The target is Immunity protein 10 from Spirosomataceae, or possibly one domain of it: MKFSASAVNISKDENDILMIGFLEDENYDNYVVIQFSNDFEEQDKSFNWSKYYLELSKLGGCYSCIDTIILTKKHFEISLNDYGKKVLNYDKISISYDISLEEFTKLQKYINIIFKDEEKIVLKSL

The starting nanobody (VHH), numbered sequentially along the chain: QVQLQESGGGLVQPGGSLRLSCAASGTSISKAGMGWYRQAPGKERELVASIFGSGSTDYAESVEGRFTISRDNVKNTLYLQMNSLKPEDTAMYYCRDFFYSSWGQGTQVTVSS

Folding the sequences together gives this model.
């Protein structure tokens, strides 16, 4: 999957649910969403491992299925791990975008929150 | 651009049910990532249910097992079936796609004995 994003969502709601989304256009044929919740309630402590959901438009989605992220000011690349490759029958997603420095800073911040304990994130020169 | 209209709210007793509707016009929502949000008095808006273009769904913990999000692609309409309603479900309910920032007027749900 490879596309240029015309719309971007880099947000957090009042429940600390993080959303990172890229949409090609209003047809919704190609989009990517990463959704993350860092819930520390008693019930969720038994699942206190980094749990994010990756959605690849009509291809489907999976939990905790990313191996590597390459992030630049203009490009976002996701490589799936062995689980994600099996579930989605797909390897790599490449997204181009034109976002502000403020949006890019927020994107970097949220990626670091979601993947903070993983050495799989590769931040390339801007 | 998509235009969204919420409806189906009302006054119900605890344990009751309501179905909210979100009629879309201007573009198809059949492939869109969509959500239902709510805003209780004195609180910020929260996402309560999501449906993705794949058909996968996700729910806030507080409503899981009680609420069901669905989509009718022929009618271009998003639904929220709310069962076993509680007083804490009292809020203004909104539908929105994940990428466009416009909020509609919403539909009021009030759960009171």
């Amino acid at each position: 999957m490879k596309f240029s994003a015309s719309a971007v969502n880099i947000s957090k709601d009042e429940n600390d649910i993080l959303m990172i989304g890229f949409l090609e256009d209003e047809n919704y044929d190609n989009y990517v969403v990463i959704q993350f919740s860092n819930d520390f309630e008693e019930q969720d402590k038994s699942f206190n491992w980094s749990k994010y959901y990756l959605e690849l438009s009509k291809l489907g989605g999976c939990y905790s299925c990313i191996d590597t992220i390459i992030l630049t000011k203009k490009h976002f690349e996701i490589s799936l791990n062995d689980y994600g490759k099996k579930v989605l029958n797909y390897d790599k997603i490449s997204i181009s975008y034109d976002i502000s420095l403020e949006e890019f800073t927020k994107l970097q911040k949220y990626i670091n929150i979601i993947f903070k304990d993983e050495e799989k994130i590769v931040l390339k020169s801007l | 651009q998509v235009q969204l209209q919420e409806s189906g709210g009302g006054l119900v007793q605890p344990g009751g049910s309501l179905r909210l509707s979100c009629a879309a016009s201007g573009t198809s929502i059949s492939k869109a990532g969509m959500g239902w949000y709510r805003q209780a008095p004195g609180k910020e808006r929260e996402l309560v249910a999501s449906i993705f273009g794949s058909g996968s769904t996700d729910y806030a913990e507080s409503v899981e097992g009680r609420f069901t999000i669905s989509r009718d692609n022929v009618k271009n309409t998003l639904y929220l079936q709310m069962n076993s309603l509680k007083p804490e479900d009292t809020a203004m309910y909104y539908c929105r796609d994940f990428f466009y920032s416009s909020w509609g007027q919403g539909t009021q749900v009030t759960v009171s004995s």

All structures here are models, and every statement about binding comes from a computed assessment of the interface rather than a measurement.

## Step 1: F99→E

In summary, F99→E is a predicted setback. In the parent sequence, the best design so far, F99 of CDR3 lies against the target's A7, G21, F22, L23, Y28, Y31 and V33. With glutamate, the complex cannot be modelled with confidence. Replacing a ring with a charge is probably costly on such a hydrophobic surface, and F99 stays.

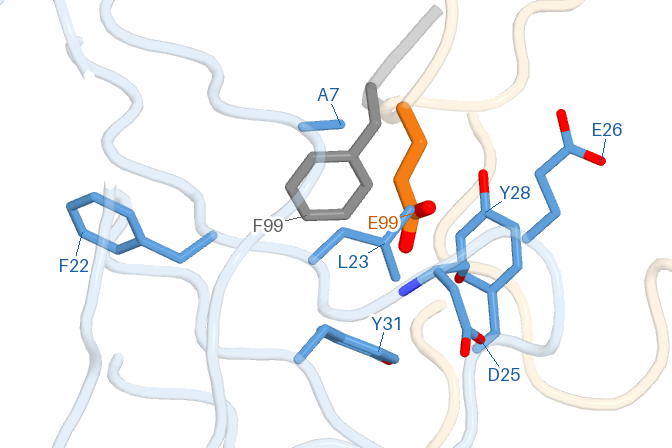
F99→E overlaid on the parent pose near the target's F22, L23, Y28 and Y31, with the old side chain gray, the new one orange and target residues blue. Here and below, any dashes link polar atoms that lie close in one sampled model; the text follows the consensus of the predictions, so the two can differ.

## Step 2: D97→A

Under D97→A, predicted affinity for the target goes down. D97, also in CDR3, rests against the target's Y28 and hydrogen-bonds to it. Alanine has no side-chain group that could make that bond, which may be why the variant finds no reliable pose. We keep the aspartate.

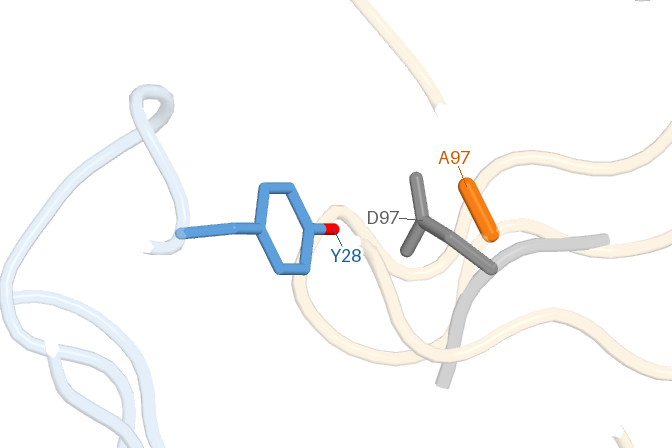
D97→A overlaid on the parent pose, beside the target's Y28.

## Step 3: G53→Y + F98→W

Judged against the parent sequence, G53→Y + F98→W confers diminished binding in the prediction. The binder's G53, in CDR2, makes a backbone hydrogen bond to the target's Y31. F98, in CDR3, makes one to the target's N9 and leans on M19. Enlarging both leaves the pose uncertain. Either could be crowding the interface, but this step cannot tell us which, and neither is kept.

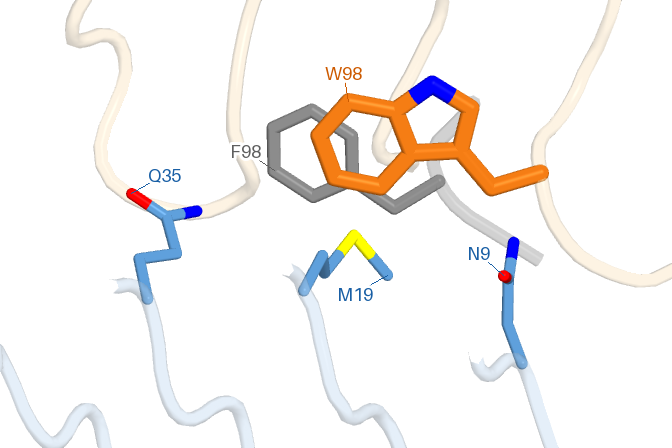
The F98→W substitution with the target's N9, M19 and Q35.

## Step 4: S56→W

Put simply, S56→W is expected to make the binder stick less tightly. S56 of CDR2 hydrogen-bonds to the target's Y53, and with tryptophan there is no dependable docked structure. The large indole may be hard to accommodate here in this parent, though we have no new contacts to check that against. Serine remains.

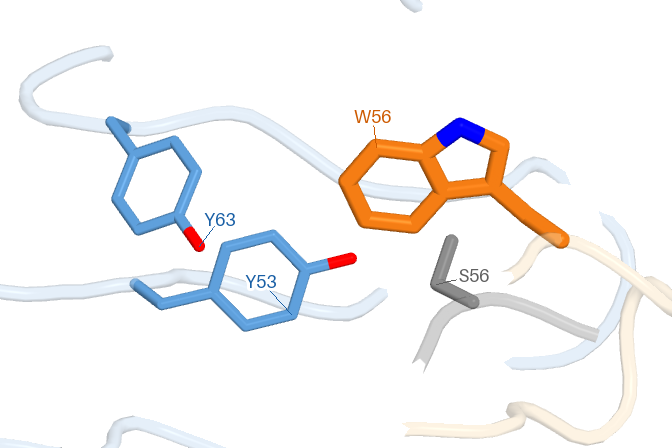
S56→W with the target's Y53 and Y63.

## Step 5: G33→D

The prediction for G33→D is a setback. The binder's G33, in CDR1, only grazes the target's Y28 and Y31, so there is little direct contact to lose, yet the variant has no convincing pose. The likely trouble is a carboxylate brought up to a largely nonpolar surface, where shedding its water earns little in return. The parent is unchanged.

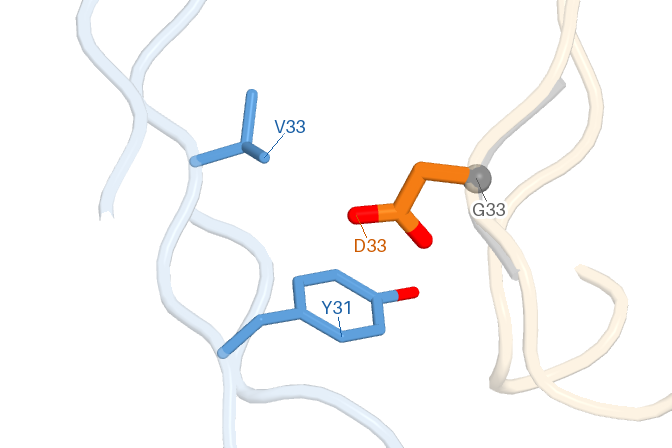
G33→D overlaid on the parent pose, near the target's Y31 and V33.

## Step 6: S54→M

With S54→M, computed affinity falls. S54 of CDR2 hydrogen-bonds to the target's E55 through both its backbone and its side chain, and it touches G60. The methionine variant cannot be placed reliably. A small hydroxyl presumably suits that acidic neighbour better than a long nonpolar chain does, so S54 stays.

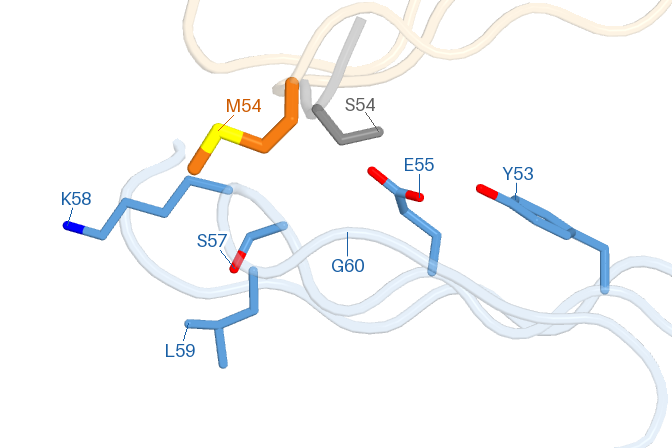
S54→M overlaid on the parent pose, among the target's Y53, E55, S57, K58 and G60.

## Step 7: F52→Q

Relative to the parent sequence, F52→Q is predicted to diminish binding. The CDR2 ring of F52 lies across the target's V33, Y53 and E55, all on strands. Glutamine is polar and flexible, probably a poor replacement for that flat hydrophobic face, and the model no longer settles on a pose. F52 is retained.

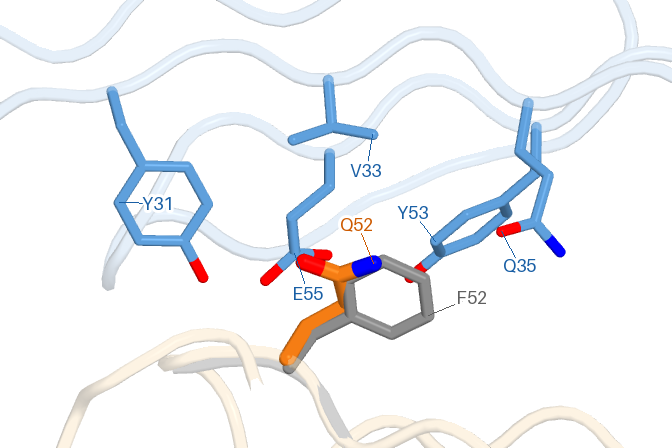
F52→Q overlaid on the parent pose, with the target's V33, Y53 and E55.

## Step 8: G33→I

Put simply, G33→I should make the binder stick more tightly, according to the model. Where glycine hardly reached the target, isoleucine packs against its Y31 and V33. Elsewhere, the binder's F52 gains contact with the target's M19, F98 packs against N9, and Y100 bonds to the backbone of E26, while S54 loses touch with G60.

Taken with the aspartate result, this suggests unfilled space that favors a nonpolar side chain. I33 joins the parent sequence.

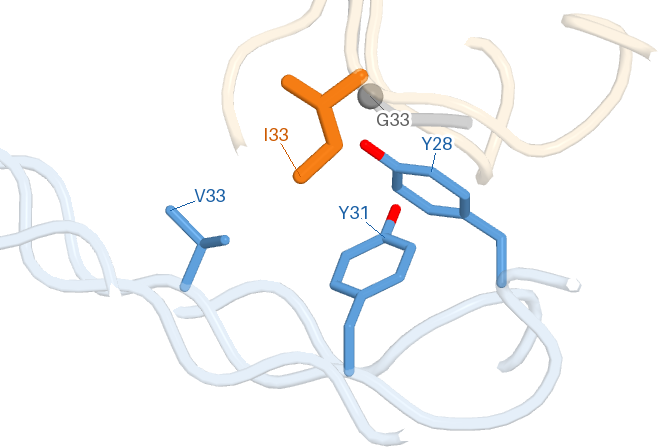
G33→I with the target's Y28, Y31 and V33.

## Step 9: Y100→I

In summary, Y100→I is a neutral change in the prediction. Y100 of CDR3 packs against the target's L23 and E26 and hydrogen-bonds to the E26 backbone. Isoleucine keeps only the packing on E26, so the other contacts seem to be worth little. With nothing gained, tyrosine stays.

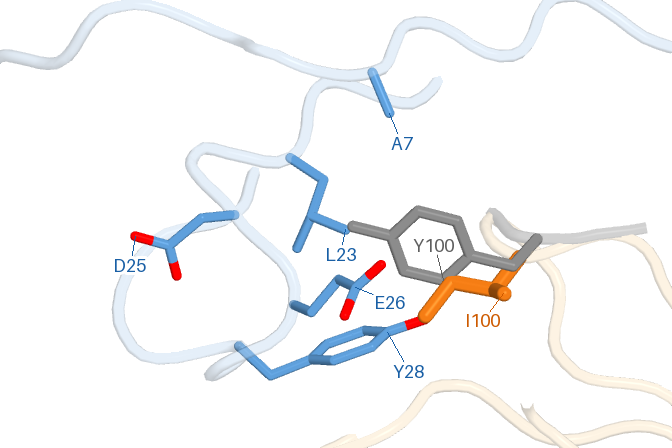
Y100→I near the target's L23, E26 and Y28.

## Step 10: Y100→G

Under Y100→G, modelled affinity holds about steady. Glycine makes no lasting contact with the target at all. The binder's framework residues E44 and L47 gain backbone hydrogen bonds to the target's E14 and D13, respectively, and F98 reaches I20, while E46 loses its packing on E14 and F99 its packing on A7.

These shifts may offset the loss, but the simpler reading of both variants is that this side chain contributes little. The parent keeps Y100.

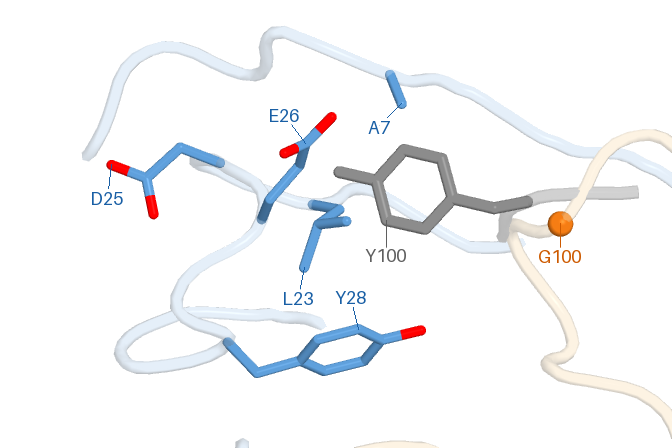
Y100→G near the target's L23, E26 and Y28.

## Step 11: F99→W

Judged against the parent sequence, F99→W weakens predicted binding. Tryptophan covers much the same target patch as phenylalanine, adding N9 and Y31 but giving up A7. Next door, the binder's F98 gains the target's G21 and Y100 loses its bond to the E26 backbone; framework contacts also shuffle.

The contacts alone do not explain the drop. Since glutamate also does worse, the site probably favors both the nonpolar character and the particular size of phenylalanine, which we keep.

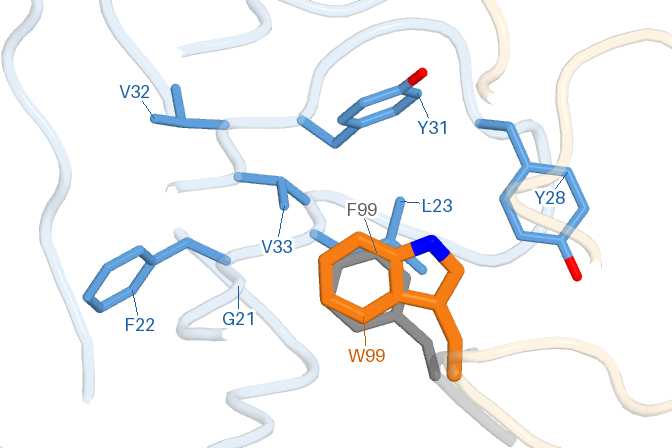
F99→W with the target's G21, F22, L23, Y28, Y31 and V33.

## Step 12: S56→F

Put simply, S56→F is expected to tighten the binder's hold. It trades serine's hydrogen bond to the target's Y53 for packing against Y53 and Y63. The binder's F52 also gains packing on the target's V33, and S54 on E55, while E46 loses contact with E14.

A phenyl ring plausibly gets more from these tyrosines than a hydroxyl does. Tryptophan may have been too large, but it was tried before I33 was present, so the comparison is imperfect. F56 is carried forward.

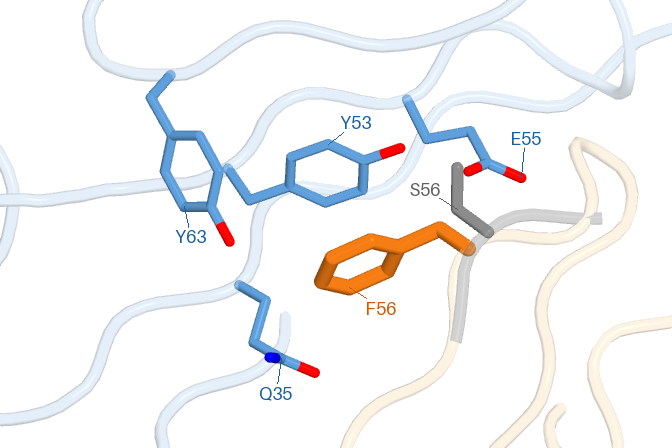
S56→F with the target's Q35, Y53, E55 and Y63.

## Step 13: A32→R + F98→W

The prediction for A32→R + F98→W is an improvement. In CDR1, R32 keeps alanine's packing on the target's Y28 and adds a hydrogen bond to the backbone of E26. W98 preserves the backbone bond to the target's N9 and the packing on N9 and M19, and extends to I20 and G21. The binder's D58 gains packing on the target's Q35, while K31 loses Y28 and Y100 loses its bond to E26.

Arginine seems well matched to this acidic target loop, and the indole covers more of the strands, but we cannot divide the credit from this step. Both enter the parent sequence.

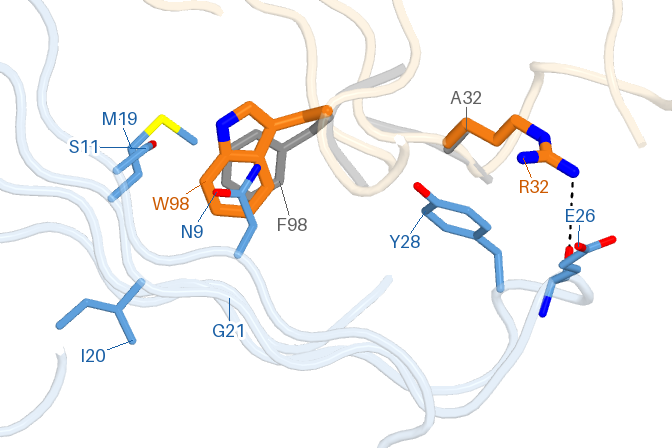
A32→R + F98→W with the target's N9, M19, I20, G21, E26 and Y28.

## Step 14: D97→Y

Under D97→Y, predicted affinity drops sharply. Aspartate's hydrogen bond and packing with the target's Y28 give way to a complex that cannot be modelled reliably. With alanine and tyrosine both unfavorable, the position seems to need a short, polar hydrogen-bond acceptor rather than bulk. D97 stays.

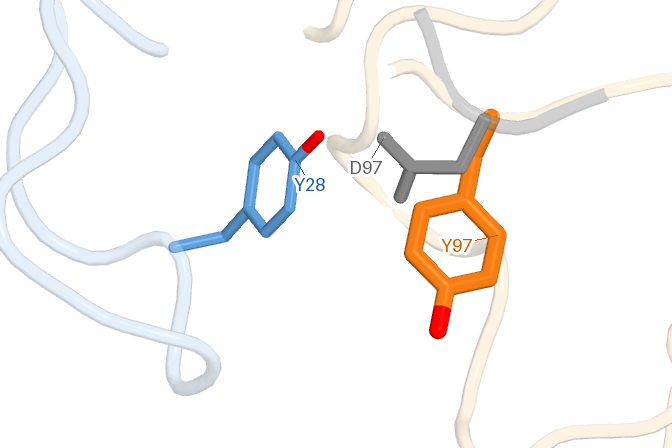
D97→Y overlaid on the parent pose, beside the target's Y28.

## Step 15: G53→L

Against the parent sequence, G53→L confers greatly diminished binding in the model. The binder's G53 now makes backbone hydrogen bonds to the target's Y31 and E55, and with leucine no trustworthy pose emerges. Such a close approach may leave no room for a large side chain, or the turn may need glycine's flexibility.

This also makes G53→Y the likelier cause of the loss in step 3, since W98 has proved acceptable in a later parent. Glycine is kept.

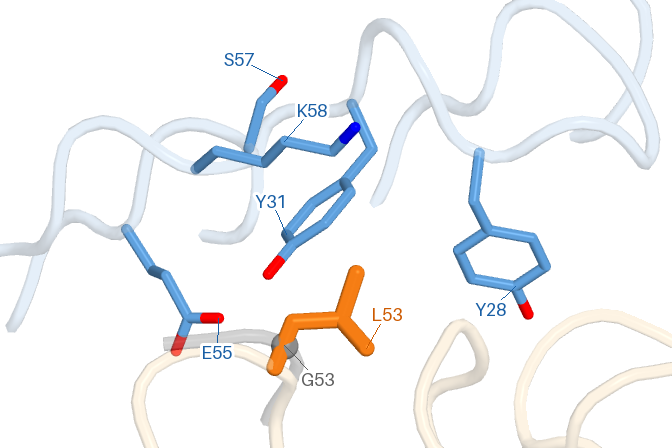
G53→L near the target's Y28, Y31, E55, S57 and K58.

## Step 16: R32→V

Put simply, R32→V is predicted to loosen the binder's grip. Valine still packs on the target's Y28 but cannot make arginine's hydrogen bond to the E26 backbone. The binder's Y100 regains its own bond there, evidently without compensating, and D58 loses its packing on the target's Q35.

Arginine's reach and charge thus appear useful, though this does not tell us what W98 adds. R32 remains.

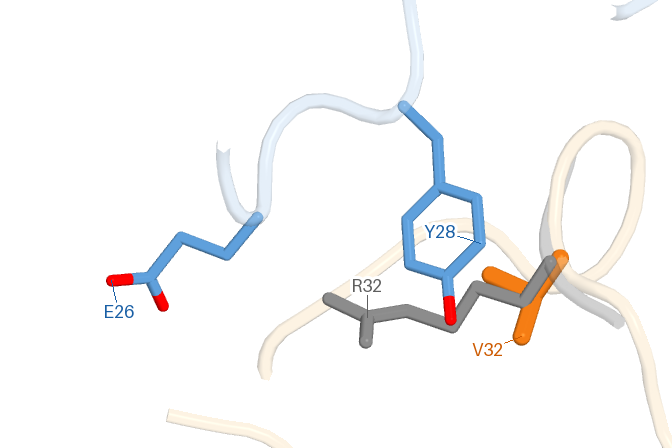
R32→V with the target's E26 and Y28.

## Step 17: S54→G

In summary, S54→G is a computed setback. Serine's hydrogen bonds to the target's E55 disappear, and glycine merely brushes Y31 and E55. The binder's F52 also loses packing on the target's Y53, and D58 on Q35. Since both glycine and methionine do worse, the hydroxyl probably helps seat CDR2 as a whole. We keep S54.

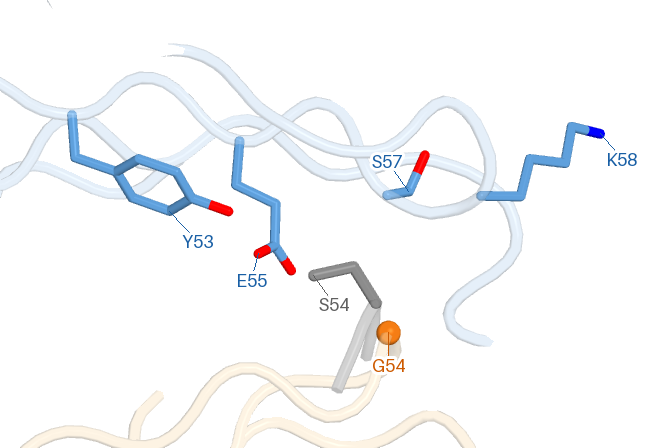
S54→G near the target's Y53, E55, S57 and K58.

## Step 18: D58→N + S101→D

Under D58→N + S101→D, predicted affinity goes up. In CDR2, N58 keeps aspartate's hydrogen bond to the target's Q35, without the packing. Position 101, in CDR3, makes no persistent target contact as either residue. The binder's K31 regains the target's Y28, S54 regains G60, and Y100 bonds to the E26 backbone again, while D97 loses packing on Y28 and F99 on A7 and N9.

The contacts offer no clear explanation. Removing a charge at 58 could help on this acidic target, or D101 could influence the shape of CDR3, but neither is tested alone. Both are kept.

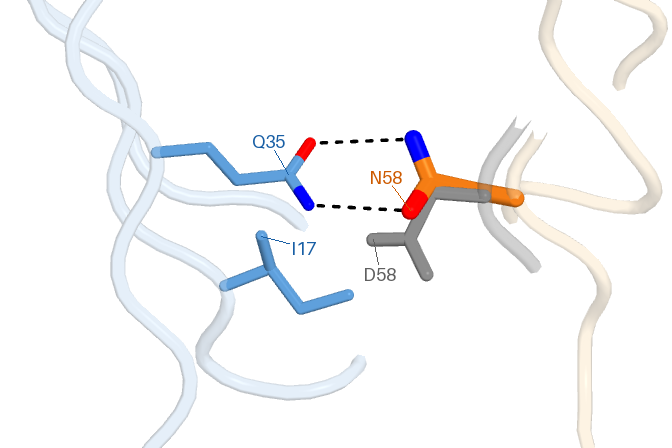
The D58→N substitution with the target's I17 and Q35.

## The final design and what the target favors

The best design carries A32→R + G33→I + S56→F + D58→N + F98→W + S101→D. It has a confidently modelled interface and is predicted to bind far better than the starting nanobody.

Its sequence: QVQLQESGGGLVQPGGSLRLSCAASGTSISKRIMGWYRQAPGKERELVASIFGSGFTNYAESVEGRFTISRDNVKNTLYLQMNSLKPEDTAMYYCRDWFYDSWGQGTQVTVSS

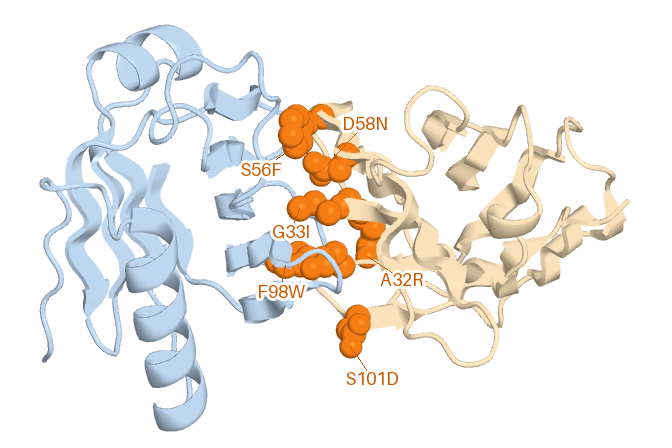
The final complex, with the target pale blue, the binder pale orange and the side chains that differ from the start as orange spheres.

The predictions favor broad nonpolar coverage of the target's strands. The binder's F99 covers the patch around the target's G21, F22, L23 and Y31, I33 fills in against Y31 and V33, F52 spans M19, V33 and Y53, and F56 meets Y53 and Y63. W98 sits well over the target's N9, M19 and G21, though its separate contribution is unknown.

Around that core, they favor small residues with well-placed hydrogen bonds: the binder's G53 against the target's Y31 and E55, S54 to E55, and D97 to Y28. Arginine is preferred to valine at 32, beside the target's acidic loop, although its bond to E26 does not persist in the final model. The binder's K31 forms a salt bridge to the target's D29 and N58 bonds to Q35, but neither is probed alone. Position 100 is tolerant.

The predictions argue against acidic residues at binder positions 33 and 99, glutamine in place of F52, bulk at 53, and giving up the polar side chains of S54 or D97. Even where a ring is favored, they point to phenylalanine over tryptophan at 99, and more tentatively at 56.